# Side-chain preferences of a minibinder against the Spo0A C-terminal domain

The target is a sporulation initiation factor Spo0A C-terminal domain-containing protein from *Neglectibacter timonensis*.

Target sequence: MTNSTGTAGGLLDRVAKHRTRIGYGYLETAVELVIRKGVFPAKGLMKLYGEIAEREKKSARTVSRDIARAVEDLWECGDVKLLQKLLDRQMISGTSPGETIFLLANYLSGGKIRLK

Starting minibinder: SEEEEENELLVFAASTYMEYSPDPEEVKKEYEEVLKELEESGNEKYVEELKKKYAEYLEKQKKKQQ

The predicted pose of the binder on its target:
């Protein structure tokens, strides 16, 4: 019945209206990298994007822009009510790309993401 | 600016721990790490914002124990 919300891909499948836009793939990868590392790189976000860019043979700036567009699309066109319910944050909306990556990674990891 | 975005992310992430974590010691640890980072970089605006959020968190914890 329901897509798994235990993975970044499954969660985005449920909430993103324009799921096939390339930025959602980058967003998914960014969230997964943060979960794997266990650390959110608040001061190294462009380095994180650079890791994705290397894999995708793009520039970090292109990855950053596409993620930003996907995050904007998520909040403007996506199932915001479901996302707020899943994150248990009824007042959250319009988070930046970095904030969104952190929230999704933290939720999916069960609160295990550190800030170092 | 890139520096401002990074500082905003640090404060946002610390405040998320205040909302999500069931462990006050974990929240305190992450708060102190972010506070140290902001103080070392001289970001007074963000230091004050973070301190305010933590004070509010402590007040909420106090009510939960009542």
């Amino acid at each position: 019945m329901t897509n798994s919300t235990g993975t970044a891909g499954g969660l985005l499948d449920r909430v993103a209206k324009h799921r096939t836009r390339i930025g959602y793939g980058y967003l998914e990868t960014a969230v997964e990298l943060v979960i794997r590392k266990g650390v959110f790189p608040a001061k190294g976000l462009m380095k994180l994007y650079g890791e994705i860019a290397e894999r995708e043979k793009k520039s970090a700036r292109t990855v950053s822009r596409d993620i930003a567009r996907a995050v904007e699309d998520l909040w403007e066109c996506g199932d915001v009510k479901l996302l707020q319910k899943l994150l248990d944050r009824q007042m959250i909306s319009g988070t930046s790309p970095g904030e969104t990556i952190f929230l999704l990674a933290n939720y999916l990891s069960g609160g295990k993401i550190r800030l170092k | 600016s890139e520096e401002e975005e990074e500082n905003e992310l640090l404060v946002f992430a610390a405040s998320t721990y205040m909302e999500y974590s069931p462990d006050p010691e974990e929240v305190k640890k992450e708060y102190e790490e972010v506070l140290k980072e902001l103080e070392e970089s001289g970001n007074e605006k963000y230091v004050e914002e973070l301190k305010k959020k933590y004070a509010e968190y402590l007040e909420k914890q106090k009510k939960k124990q009542q």

All structures and changes in binding described here are computed predictions, not laboratory measurements.

## The central face of helix 1

The first candidate carries Phe12→Asn in the binder's first helix, where the ring rests against the target's Thr95, Glu99, Phe102 and Leu103. Predicted affinity falls sharply, and the binder can no longer be placed with confidence. A small, polar amide is probably a poor substitute for a broad ring on this partly hydrophobic surface.

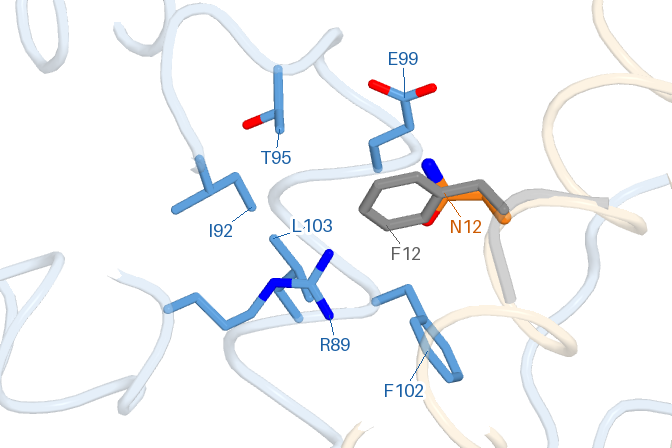
Phe12→Asn laid onto the earlier pose near target Glu99, Phe102 and Leu103, with the old side chain gray, the new one orange and target residues blue. Dashes in these pictures mark polar contacts in a single prediction; only those that persist from model to model count as bonds in the text.

One turn earlier, Leu9→Ala shortens a side chain that nestles among the target's Phe40, Ala42, Leu45, Gly98 and Glu99. The modelled interaction gets much weaker. Again no reliable pose emerges, plausibly because a methyl group leaves this largely nonpolar hollow unfilled.

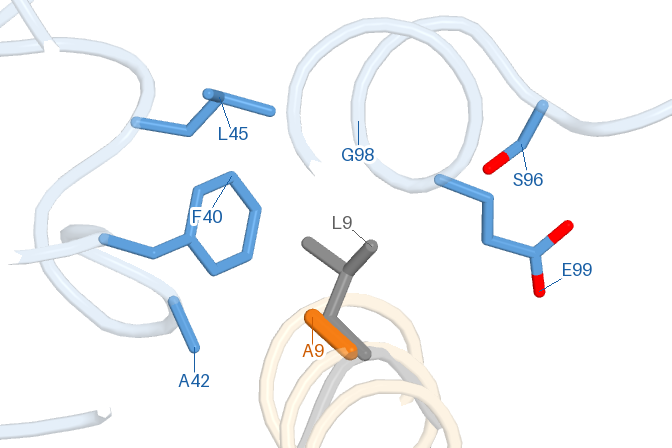
Leu9→Ala laid onto the earlier pose, with target Phe40, Ala42, Leu45 and Gly98.

## Around the target's C-terminal loop

Glu33→Lys reverses a charge on binder helix 2, where the glutamate lies against the target's Lys116. Predicted affinity is far higher, and this candidate becomes the baseline. Lys33 forms a hydrogen bond with the backbone of target Leu115, while binder Tyr20 loses its bond to the backbone of Leu87. Charge alone would argue against placing one lysine near another, so the benefit may come from a long hydrogen-bond donor reaching the main chain.

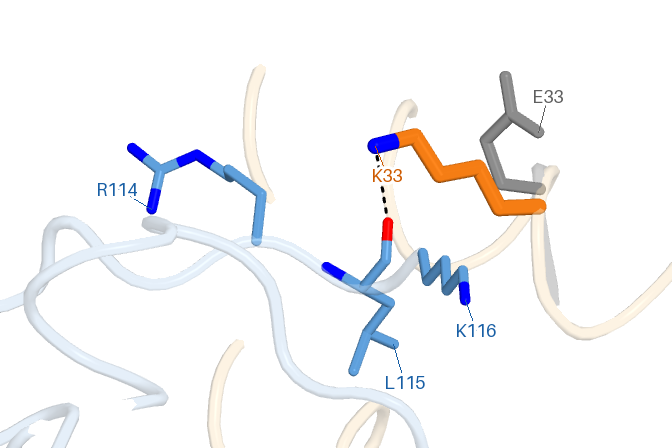
Glu33→Lys beside target Arg114, Leu115 and Lys116.

Back on helix 1, Ala13→Val enlarges a residue that touches the target's Phe102 and Leu115. The candidate comes out ahead in the prediction, and the baseline now carries both Val13 and Lys33. Valine keeps those partners and also reaches Phe40, although binder Phe12 loses contact with Phe102. The added methyl groups probably fill spare room between hydrophobic side chains.

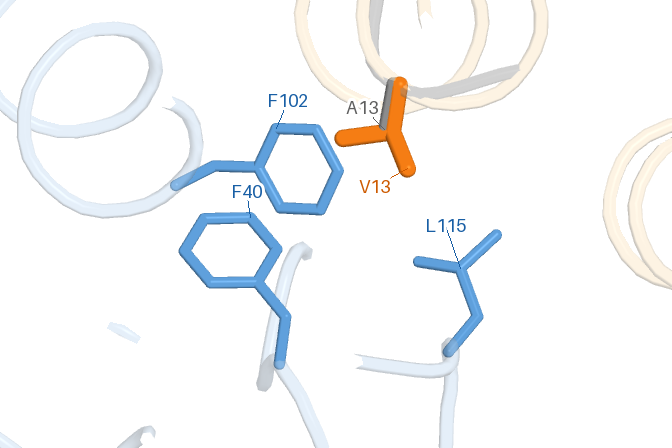
Ala13→Val among target Phe40, Phe102 and Leu115.

Glu30→Met replaces a helix 2 residue that lies along the target's Arg114 and hydrogen-bonds to the backbone of Leu115. Predicted affinity is essentially unchanged, so Glu30 stays. Methionine leans on Leu115, as do binder Leu10 and Lys33, but the backbone bonds from positions 30 and 33 are lost. New nonpolar contact may roughly offset the missing polar bonds.

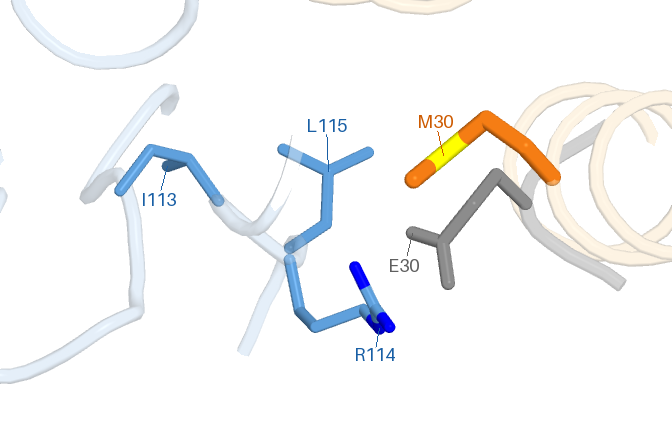
Glu30→Met beside target Ile113, Arg114 and Leu115.

## The charged rims at Lys43 and Arg89

Further along helix 2, Glu37→Ser alters a residue that touches the target's Lys43 and forms a salt bridge with it. The candidate finishes level with the baseline in the prediction and is not adopted. Serine still hydrogen-bonds to Lys43, which suggests that a neutral polar partner serves this loop residue about as well as a charged one.

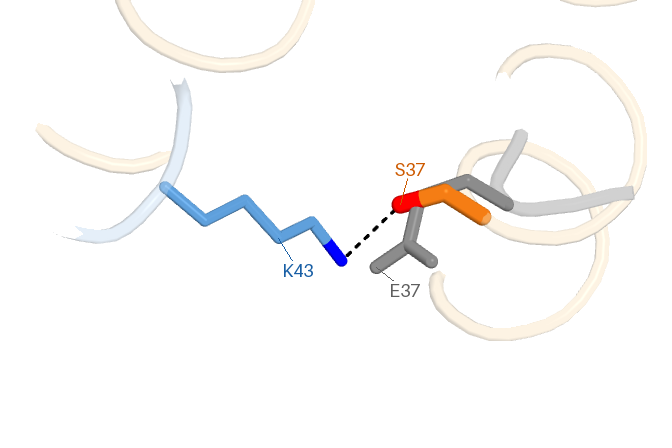
Glu37→Ser with target Lys43.

Glu19→Val and Tyr20→Phe are introduced together near the end of helix 1. Glu19 forms a salt bridge with the target's Arg89, while Tyr20 lies against Asp88 and Arg89 and hydrogen-bonds to the Asp88 backbone. The modelled interaction is about as strong as before, and the baseline stands. Val19 has no lasting partner, Phe20 retains only Arg89, and binder Thr16 loses a hydrogen bond to that arginine. These polar links seem to contribute little overall, though opposing effects of the two mutations cannot be excluded.

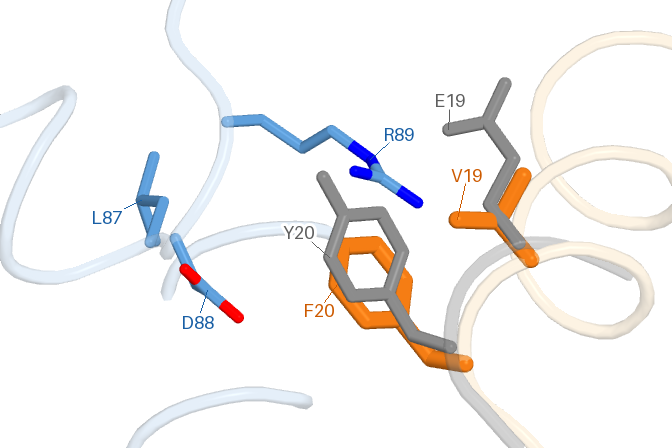
Glu19→Val and Tyr20→Phe beside target Leu87, Asp88 and Arg89.

## Helix 1 and its helix 2 neighbours

Phe12→Leu puts an aliphatic side chain in place of the ring, which in the baseline touches the target's Thr95, Glu99 and Leu103. Predicted affinity is much lower. Leucine keeps Glu99 and Leu103 but misses Thr95. Elsewhere, binder Leu9 loses Leu45, Tyr17 loses Phe102, and Glu8 approaches the like-charged Glu99. Despite some new contact with the C-terminal loop, the helix appears less well seated, so hydrophobicity alone seems insufficient here.

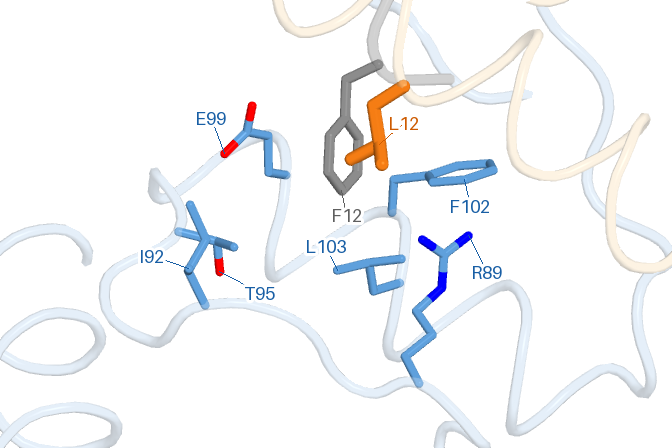
Phe12→Leu near target Thr95, Glu99, Phe102 and Leu103.

The next candidate combines Phe12→Leu with Glu30→Arg, changing both the ring beside target Leu103 and the acid that meets Arg114 and Leu115. It comes out far behind in the prediction, with no dependable binding pose. Leu12 is already costly alone, so the arginine's share is unknown, although it could be repelled by Arg114.

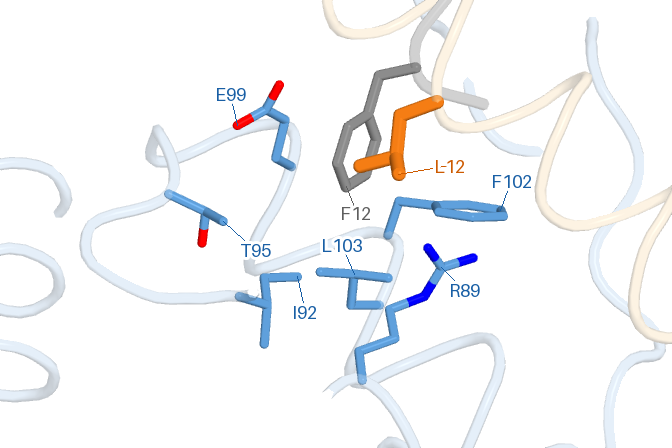
The Phe12→Leu mutation of this pair, near target Thr95, Glu99 and Leu103.

Near the start of helix 1, Glu6→Trp places a large ring where the glutamate touches the target's Lys43. Predicted affinity falls. Tryptophan contacts Ala42 and Lys43 and hydrogen-bonds to the Ala42 backbone, and binder Lys33 and Val34 settle against Leu115, but Leu9 loses Leu45. The added contacts do not explain the decline; the bulk may disturb the seating of Leu9, or the acid near Lys43 may be missed.

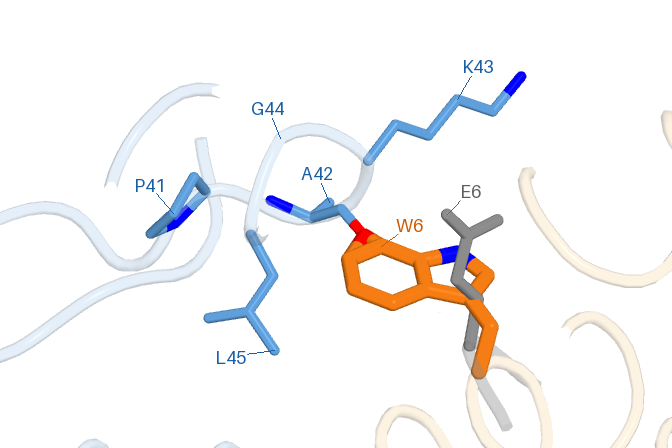
Glu6→Trp beside target Pro41, Ala42 and Lys43.

Glu30→Lys reverses the charge of the residue that meets target Arg114 and the Leu115 backbone. The modelled interaction weakens greatly. Lysine only grazes Leu115, binder Glu26 loses its packing and salt bridge with Arg114, and Tyr17 parts from Phe102. Since uncharged methionine is tolerated, the likely problem is a positive charge beside Arg114 rather than the absence of the acid.

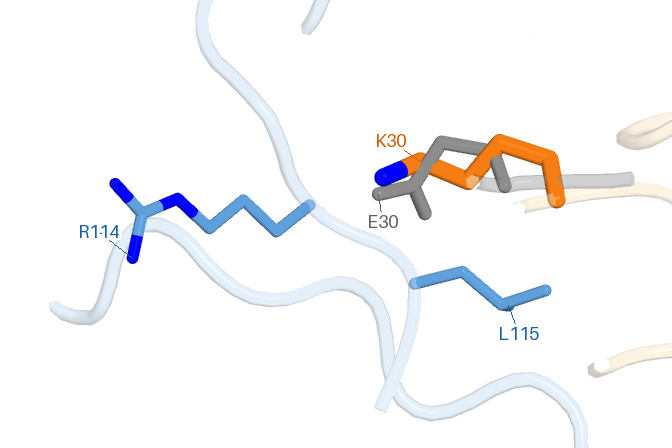
Glu30→Lys with target Arg114 and Leu115.

Phe12→Arg and Glu30→Ser together replace the ring on target Thr95, Glu99 and Leu103 and shorten the side chain lying along Arg114. Predicted affinity drops steeply, and the binder's placement becomes uncertain. Arginine could in principle pair with Glu99, but nothing suggests a rescue. Loss of the ring would be explanation enough, although neither mutation is tested alone.

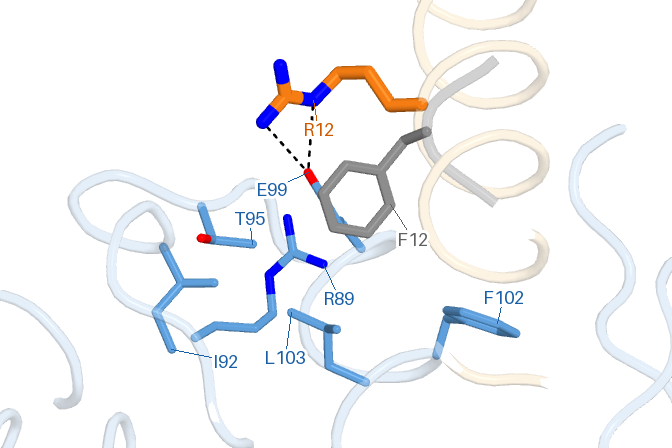
The Phe12→Arg mutation of this pair, near target Arg89, Glu99 and Leu103.

Leu9→Phe enlarges the residue in the hollow by target Phe40, Leu45 and Gly98, while Glu26→Arg replaces the helix 2 acid paired with Arg114. In the prediction this candidate trails the baseline by a wide margin, and it yields no trustworthy pose. The ring may overfill the hollow, the two arginines may repel each other, or both.

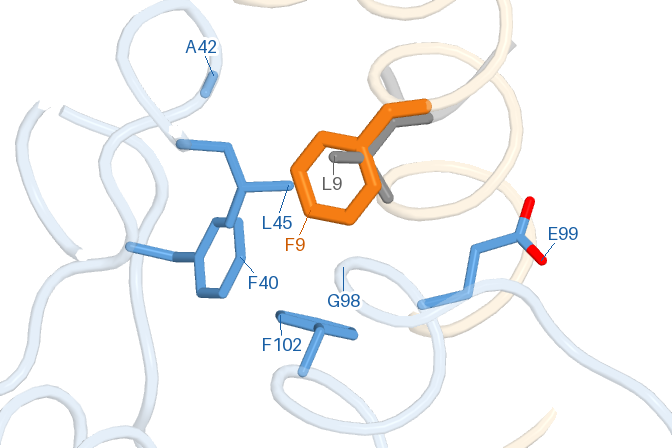
The Leu9→Phe mutation of this pair, among target Phe40, Ala42, Leu45 and Gly98.

Tyr17→Pro changes a helix 1 residue that rests on the target's Phe102 and Leu115 and hydrogen-bonds to the Ile113 backbone. Predicted affinity is far lower. Proline makes no persistent contact with the target, and binder Glu26 stops packing against Arg114, although Phe12 regains Phe102. The cost probably reflects both the missing tyrosine and proline's tendency to distort a helix, since it lacks a backbone amide hydrogen.

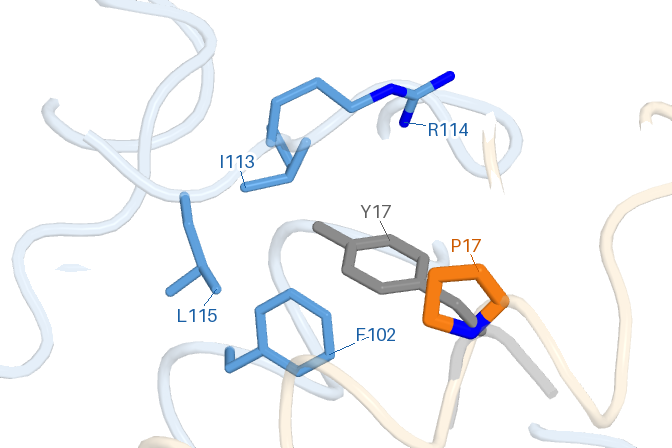
Tyr17→Pro near target Phe102, Ile113 and Leu115.

## The surface from Leu87 to Leu103, and Arg114

Phe12→Met offers a flexible hydrophobic chain to the ring's partners, target Thr95, Glu99 and Leu103. The modelled interaction becomes much weaker. Methionine touches Glu99 and Phe102 but neither Thr95 nor Leu103, and binder Leu9 again loses Leu45. A narrow chain apparently cannot cover the area spanned by a flat ring.

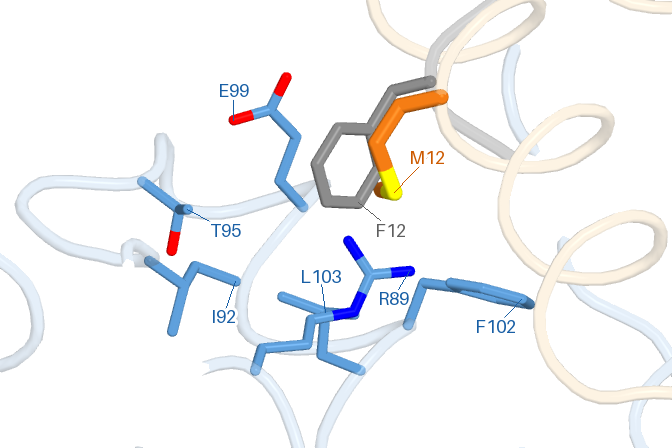
Phe12→Met near target Glu99, Phe102 and Leu103.

Phe12→Ala trims the side chain on that same patch to a methyl group. Predicted affinity falls a long way. Only the contact with target Glu99 survives. Alanine suits helices well, so the loss points to missing surface coverage, in keeping with the other replacements at this position.

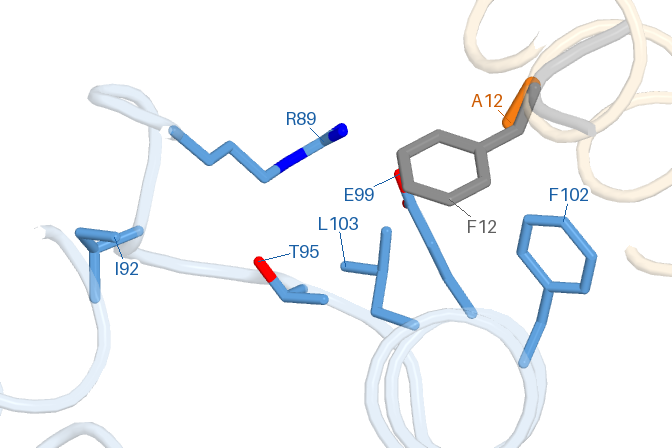
Phe12→Ala near target Thr95, Glu99 and Leu103.

Tyr20→Lys and Glu26→Phe alter both helices at once. Tyr20 contacts the target's Asp88 and Arg89 and bonds to the Asp88 backbone, while Glu26 lies against Arg114 in a salt bridge. Predicted affinity rises, and both mutations enter the baseline. Lys20 forms a salt bridge with Asp88 and hydrogen-bonds to the backbones of Leu87 and Asp88. Phe26 gives up the salt bridge but still rests on Arg114. The amine suits an acidic loop residue and an aromatic ring can interact favorably with arginine, but the gain cannot be assigned to either mutation alone.

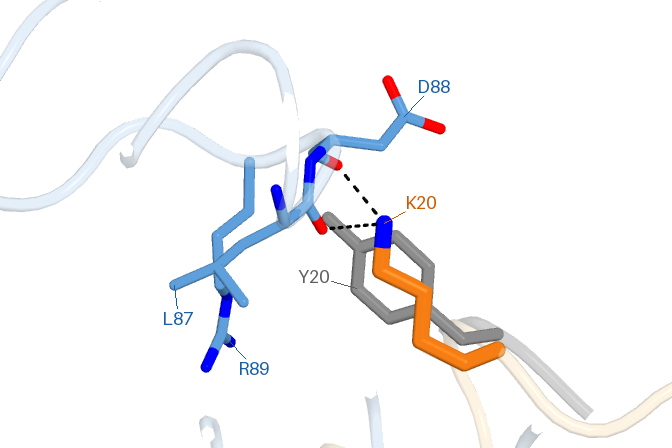
The Tyr20→Lys mutation of this pair, beside target Leu87, Asp88 and Arg89.

## What the target asks of a binder

The best design carries Ala13→Val, Tyr20→Lys, Glu26→Phe and Glu33→Lys. Its predicted affinity is far higher than that of the starting design, and its interface is modelled with confidence.

Final sequence: SEEEEENELLVFVASTYMEKSPDPEFVKKEYEKVLKELEESGNEKYVEELKKKYAEYLEKQKKKQQ

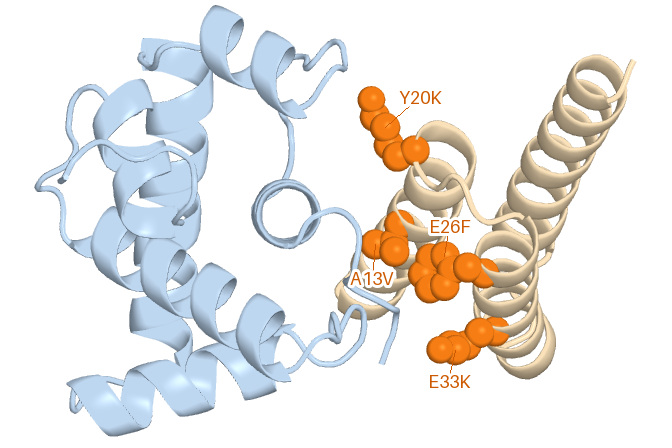
The final complex, with the target pale blue, the binder pale orange and the side chains that differ from the start as orange spheres.

The predictions favor a closely fitted hydrophobic face on binder helix 1. Leu9 fills the hollow by target Phe40 and Leu45, Phe12 covers Glu99 and Leu103, and Val13 reaches Phe40, Phe102 and Leu115 more fully than alanine. Tyr17 links Phe102 to the backbone of the C-terminal loop. Position 12 appears especially demanding, as none of the nonaromatic replacements is tolerated.

Around this core, the predictions favor lysines that reach the target's backbone: Lys33 at Leu115, and Lys20 at Leu87 and Asp88, the latter supported only in combination with Phe26 on Arg114. Binder position 30 accepts glutamate or methionine and position 37 glutamate or serine, while the salt bridge from Glu19 appears dispensable in the one pairing tested.

The changes to avoid, on the computed evidence, are shrinking Leu9, removing the ring at position 12, and placing proline at 17, tryptophan at 6 or lysine at 30. Phe9 with Arg26 is also disfavored as a pair. Positive charge therefore has to be placed selectively: it is predicted to help at position 33, but to weaken binding at position 30, beside the target's Arg114.